The target was a TrmB family transcriptional regulator from Nitrososphaerota, possibly just one domain of it. The site was mostly helical, with some loop residues, and mixed hydrophobic and charged side chains. The binder was a 118-residue nanobody, numbered here sequentially and not by an antibody scheme.

Target sequence: MKLSEITQTLVSEIKLTEIQAKIFLHVVLHGQMNTSKISDELNISLDDATVNCKKLVDLGGFIDMPNDEFEAMHPRFTAVNMYRKLCEREQKEFKKNLEIDNIGVALEVSYDDARTKYNKKM

Starting nanobody: EVQLVESGGGLVQAGGSLRLSCAASGSTLSDGLARWYRQAPGKQRELVASIWSDGYTGYVDSVKGRFTISRDNAENTLYLQMNSLKPEDTAVYYCWDVVFVGGLRQYWGQGTQVTVSS

All structures and binding effects here were computed, and none was tested by experiment. A script chose the substitutions, building each variant on the best design so far.

The first variant was W52D, in the binder's CDR2, where tryptophan had rested against the target's Lys22, Leu25 and Leu42. If this substitution was introduced, binding was predicted to weaken, so it was dropped. The variant could not be placed reliably on the target. Aspartate might seem a good partner for a lysine, but it probably could not replace a broad ring covering leucines and the lysine's hydrocarbon stem.

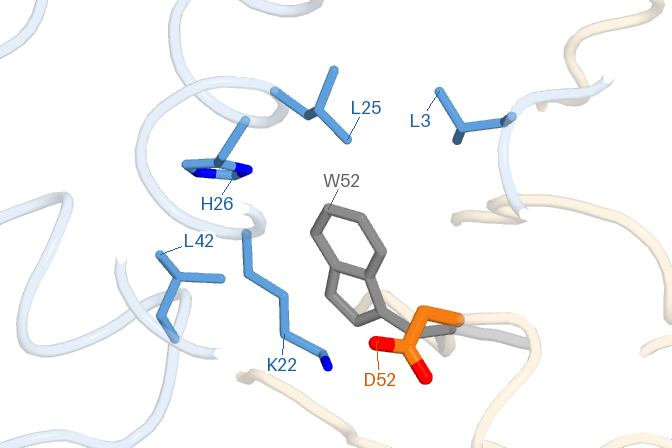
W52D laid onto the earlier pose, with the old side chain gray, the new one orange and target residues, including Lys22, Leu25 and Leu42, blue. Only one of the repeated predictions is pictured each time, with dashes for its possible hydrogen bonds; some don't hold up in repeat predictions, and the text doesn't count them.

Next came Q106R in CDR3, replacing a glutamine that hydrogen-bonded to the backbone of target Leu29. The predicted direction for binding was sharply downward, and Gln106 stayed. No dependable pose emerged. Arginine's length or positive charge may have suited this spot poorly.

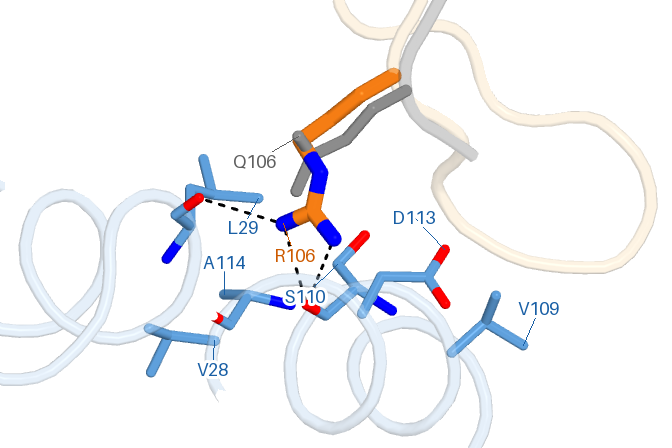
Q106R beside target Leu29, Val109, Ser110 and Asp113.

Y56F changed a CDR2 tyrosine that lay against target Lys22 and Leu42 and hydrogen-bonded to the backbone of Leu42 and Asn43. Relative to the best design so far, it seemed to disfavor the modeled complex and was discarded. Its binding position was uncertain. Phenylalanine keeps the ring but loses the hydroxyl, so it likely gave up hydrogen bonding without adding any surface in return.

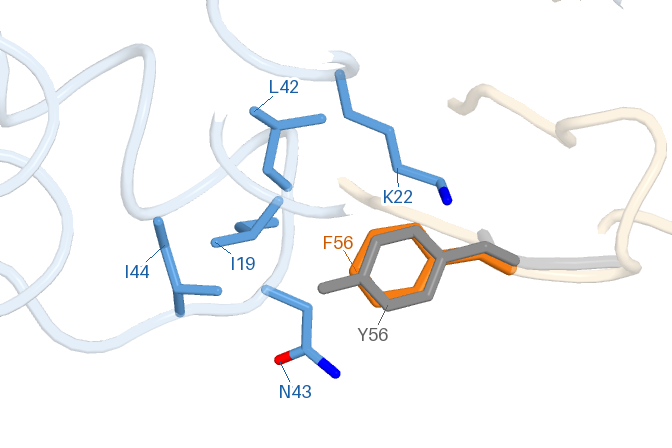
Y56F with target Lys22, Leu42 and Asn43.

D54M+G103L altered both CDR2 and CDR3. Binder Asp54 had formed a salt bridge with target Lys22 while sitting near the like-charged Glu18, and Gly103 had only grazed target Ala106. What the pair produced was much weaker predicted binding, and neither was kept. With no trustworthy pose, I could not tell whether the lost salt bridge, the bulk replacing glycine, or both were responsible.

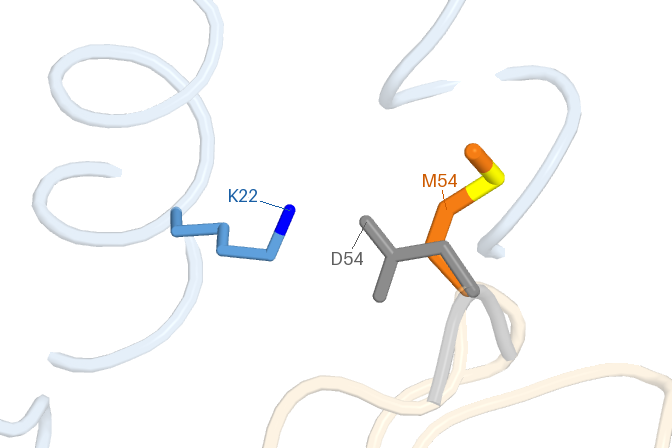
D54M overlaid on the earlier pose, next to target Lys22.

W52Y put a different aromatic in place of the tryptophan covering target Lys22, Leu25 and Leu42. With tyrosine there, binding was expected to weaken greatly, so tryptophan remained. The model found no convincing arrangement. Aromatic character alone was apparently insufficient, and the patch may have needed the size and shape of the fused rings.

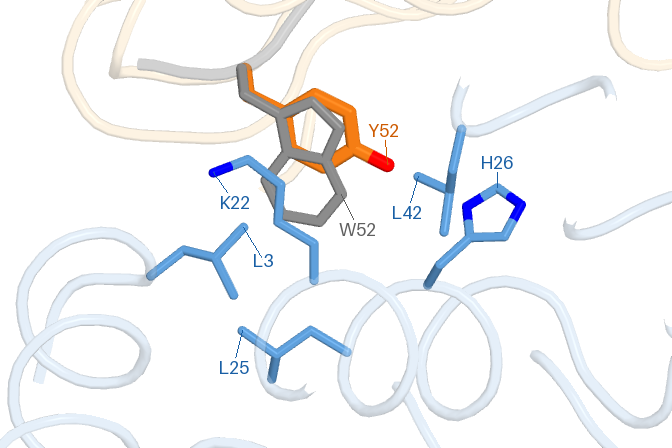
W52Y superimposed on the earlier pose, with target Lys22, Leu25 and Leu42.

G32W+Y56E replaced a CDR1 glycine that brushed target Leu3 and Ser4, along with the tyrosine contacting Lys22, Leu42 and Asn43. Computed binding went steeply down, and the pair was rejected. The complex was poorly defined. Glutamate removed a ring from a partly hydrophobic surface and tryptophan may have crowded CDR1, but their effects could not be separated.

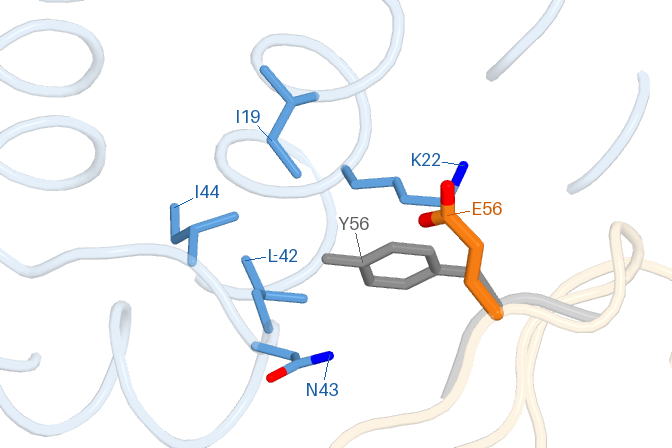
Y56E placed on the earlier pose, near target Lys22, Leu42 and Asn43.

Y56I changed that same tyrosine alone, with its packing on target Lys22 and Leu42 and its bonds to the target backbone. Against the best design so far, it appeared to strongly disfavor the predicted complex and was set aside. Again no pose was reliable. Isoleucine is hydrophobic, but short and branched, and presumably supplied neither the flat face nor the polar tip.

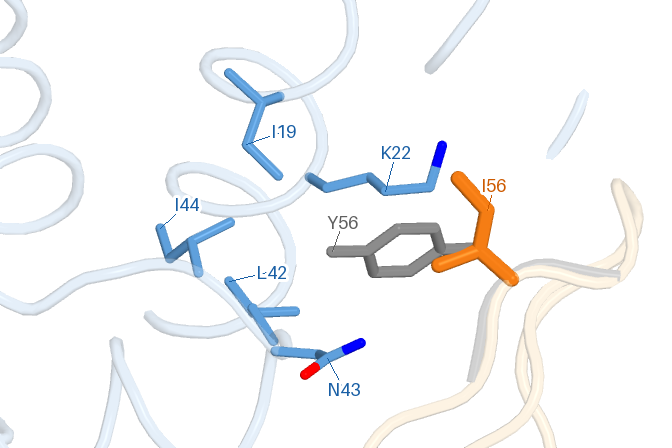
Y56I mapped onto the earlier pose, among target Ile19, Lys22 and Leu42.

L104W involved a CDR3 leucine that nestled against target Leu3, Ile6 and Ala106, while its backbone hydrogen-bonded to Ala106 and Ser110. The result was weaker modeled binding, so leucine was retained. The variant did not settle clearly on the target. A tryptophan may have been too large to fit while leaving those backbone bonds in register.

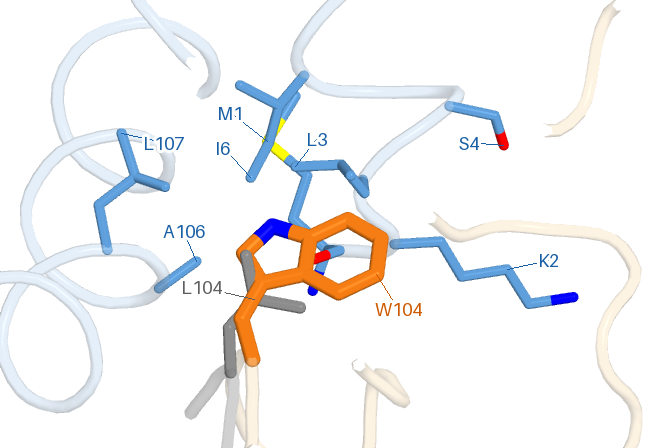
L104W laid over the earlier pose, with target Leu3, Ile6 and Ala106.

G32N+G58P replaced two glycines with only glancing contacts, Gly32 to target Leu3 and Ser4, and Gly58 in CDR2 to target Glu41. When both were introduced, binding was predicted to improve greatly, and this became the best design so far.

Pro58 packed against target Leu42 and Asn43, whereas Asn32 made no lasting contact. In the binder's framework, Val60 now leaned on target Asp40, and the backbone of Asp61 hydrogen-bonded to it. Binder Tyr37 lost its bond to target His30, and Leu104 its packing on Ala106. Proline plausibly added surface and stiffened the end of CDR2, though neither substitution was tested alone.

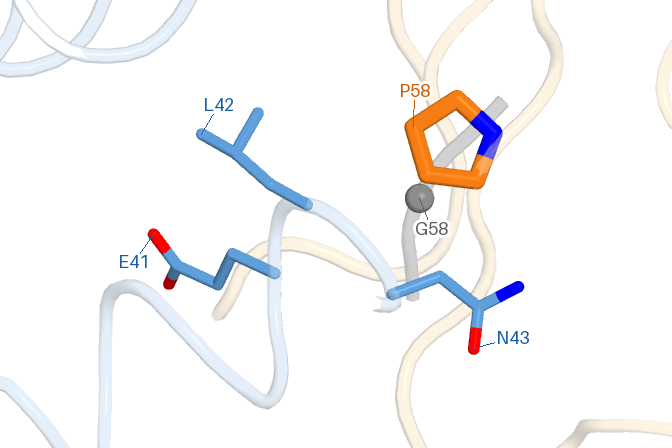
G58P beside target Glu41, Leu42 and Asn43.

On this new background came Y56R, where the tyrosine lay on target Lys22 and still bonded to the backbone of Leu42 and Asn43. Predicted binding headed sharply downward, and tyrosine stayed. No credible pose was found. Arginine can donate hydrogen bonds, but it lacks an aromatic ring and would likely have brought positive charge close to Lys22.

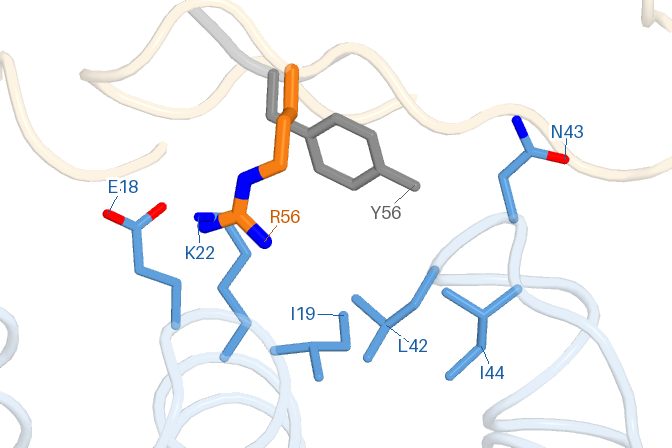
W52's neighbor substitution Y56R, overlaid on the earlier pose with target Lys22, Leu42 and Asn43.

W52Y was then tried on the same background, with the tryptophan touching target Lys22 and Leu42. Compared with the best design so far, it seemed to disfavor the modeled complex heavily and was dropped. Its placement was again uncertain. The repeat suggested that the preference for tryptophan held despite the nearby changes.

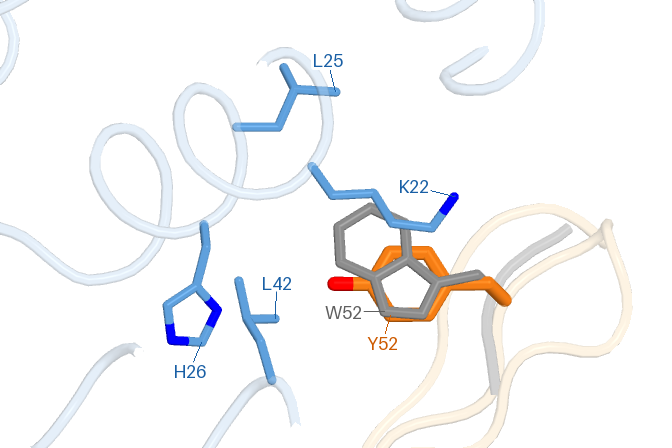
W52Y with target Lys22, Leu25, His26 and Leu42.

Y59I replaced a CDR2 tyrosine that only skimmed target Asp40 and Asn43. What it produced was tighter predicted binding, and it was carried forward. The backbone of Ile59 hydrogen-bonded to target Asn43, and binder Asn32 gained a bond to the backbone of Leu3, while binder Lys64 lost one to Asn43. Since the new bond at position 59 came from the main chain, isoleucine probably helped indirectly, perhaps because branched residues favor an extended strand.

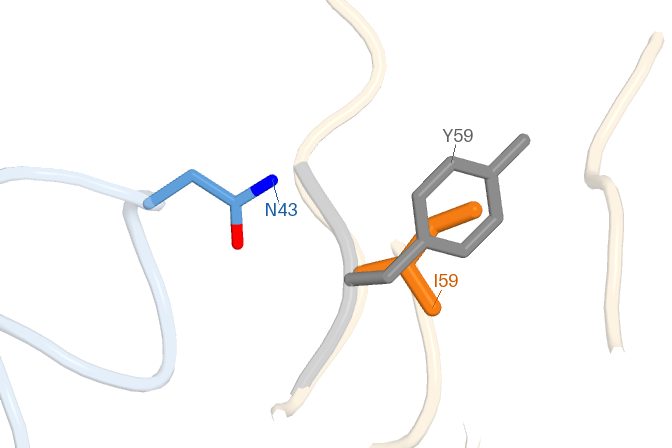
Y59I next to target Asn43.

S53E changed a CDR2 serine in faint contact with target Ser4. With glutamate in place, binding was expected to stay about the same, and it was not adopted. Glu53 reached target Leu3 and Ser4, but binder Asn32 lost its bond to Leu3. The gain and loss may have canceled, and the new charge found no salt bridge.

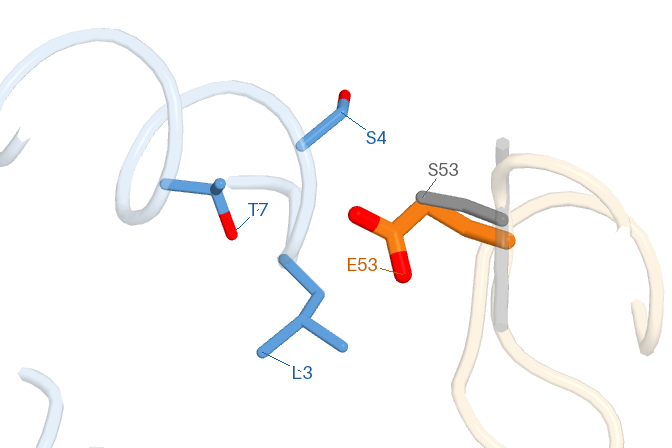
S53E near target Leu3, Ser4 and Thr7.

L33M swapped a CDR1 leucine that sat against target Leu3. Computed binding moved in neither direction to speak of, so leucine stayed. Methionine made the same contact, suggesting that either medium-sized hydrophobic side chain could serve.

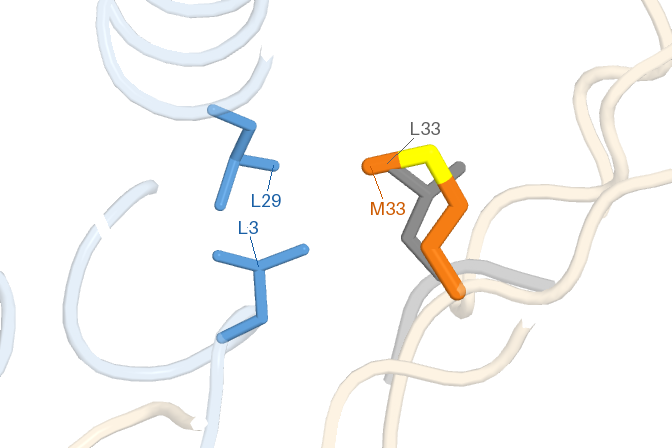
L33M with target Leu3 and Leu29.

I59V+W96M shortened the isoleucine whose backbone bonded to target Asn43 and replaced a CDR3 tryptophan that hardly met target Leu29. Relative to the best design so far, the pair seemed to leave the predicted complex about as favorable, and was not kept. Val59 merely grazed Asp40 and Asn43, and Met96 had no consistent contact. Binder Val98 gained packing on Leu29, while Asn32 lost its bond to Leu3. Either these shifts balanced, or those hydrogen bonds contributed little.

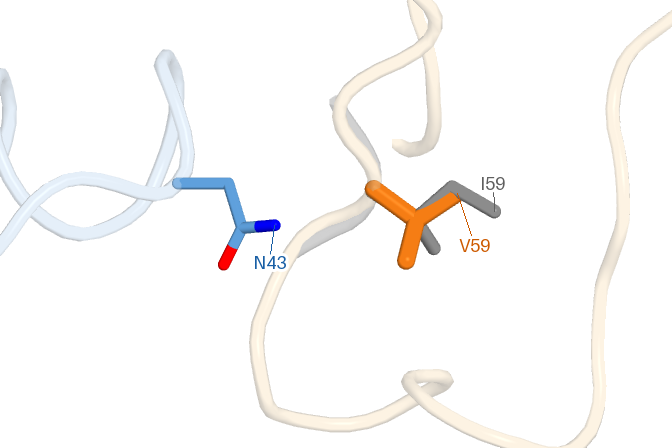
I59V alongside target Asn43.

Q106E gave a negative charge to the glutamine that bonded to the backbone of target Leu29. This yielded tighter modeled binding and joined the best design so far. Glu106 held no stable contact with the target, so the contacts did not explain the gain. Longer-range attraction to target Lys117 and Lys120 was one possibility, and would also fit the poor showing of arginine here.

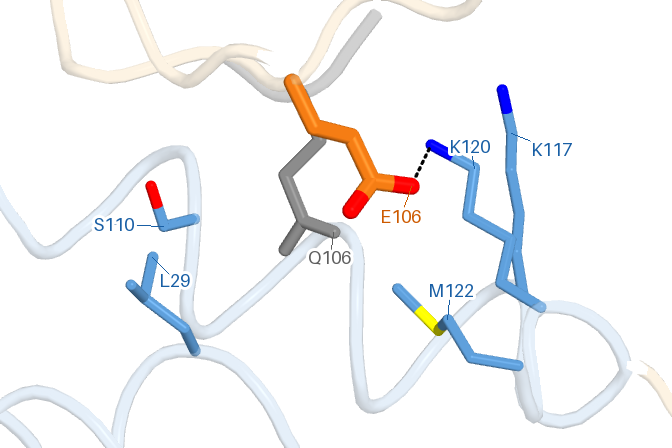
Q106E with target Leu29, Ser110, Lys117 and Lys120.

P58R replaced the proline resting on target Leu42 and Asn43. If arginine went in, binding was predicted to weaken greatly, so proline remained. The model gave no firm pose. Although target Asp40 and Glu41 were nearby, any charge attraction apparently could not make up for the loss of a compact, rigid residue.

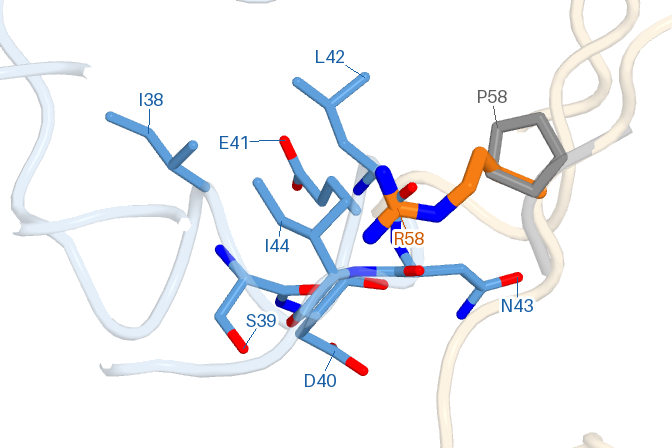
P58R set onto the earlier pose, near target Asp40, Glu41, Leu42 and Asn43.

Y56W enlarged the ring that packed on target Lys22 and Leu42 and bonded to the backbone of Leu42 and Asn43. Predicted binding was essentially level, and tyrosine was kept. Trp56 covered Lys22 and Leu42 and also reached Ile19, but the backbone bonds disappeared and binder Trp52 came off Leu42. Extra surface probably compensated, which would explain why tryptophan was tolerated where the smaller phenylalanine was not.

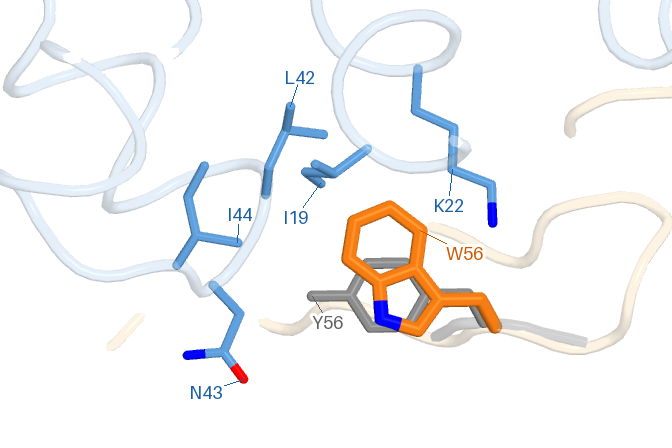
Y56W among target Ile19, Lys22, Leu42 and Asn43.

D31E+Y56W combined that substitution of the tyrosine facing target Lys22, Leu42 and Asn43 with one in CDR1. There, Asp31 packed and formed a salt bridge with target Lys2, and its backbone bonded to Ser4. Against the best design so far, the pair appeared to leave modeled complex formation much as it was, and was not adopted.

Glu31 kept all of the aspartate's interactions, and Trp56 again traded hydrogen bonds for contact with Ile19. Packing was lost between binder Trp52 and target Leu42, Pro58 and Asn43, and Asp61 and Asp40. Either acidic residue seemed able to serve Lys2.

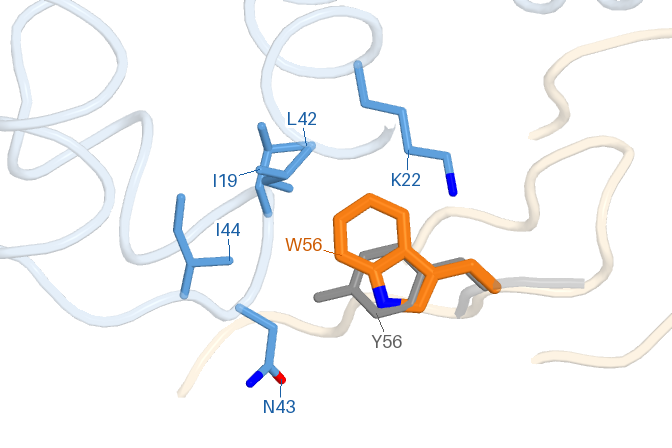
Y56W from the paired variant, with target Ile19, Lys22 and Leu42.

The best design overall carried G32N+G58P+Y59I+Q106E. It was predicted to bind far better than the starting nanobody, with a confidently modeled interface.

Final nanobody: EVQLVESGGGLVQAGGSLRLSCAASGSTLSDNLARWYRQAPGKQRELVASIWSDGYTPIVDSVKGRFTISRDNAENTLYLQMNSLKPEDTAVYYCWDVVFVGGLREYWGQGTQVTVSS

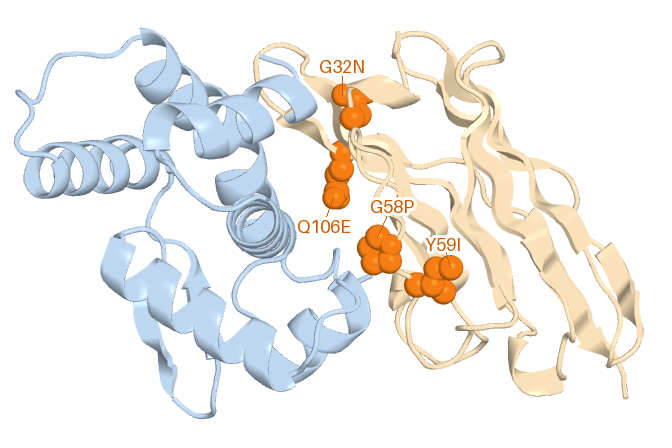
The whole final complex, with the target pale blue, the binder pale orange and side chains that differ from the start as orange spheres.

For this target, the predictions favored large aromatics in CDR2 over the patch formed by target Lys22, Leu25 and Leu42: tryptophan at binder position 52, and tyrosine or tryptophan at 56. Beside them, the preferred arrangement was proline at 58 against target Leu42 and Asn43, followed by a branched hydrophobic residue at 59. Near the target's N-terminus, the models accepted an acid at binder position 31 for Lys2 and leucine or methionine at 33 for Leu3. In CDR3 they favored leucine at 104 against target Ile6, and glutamate at 106.

The final model also retained binder Asp54 paired with target Lys22, Arg35 bonded to His26, and Phe100 against Met1 and Ala106, though no variant isolated their contributions. The predictions argued against aspartate or tyrosine at 52, phenylalanine or non-aromatic residues at 56, tryptophan at 104, and arginine at 56, 58 or 106.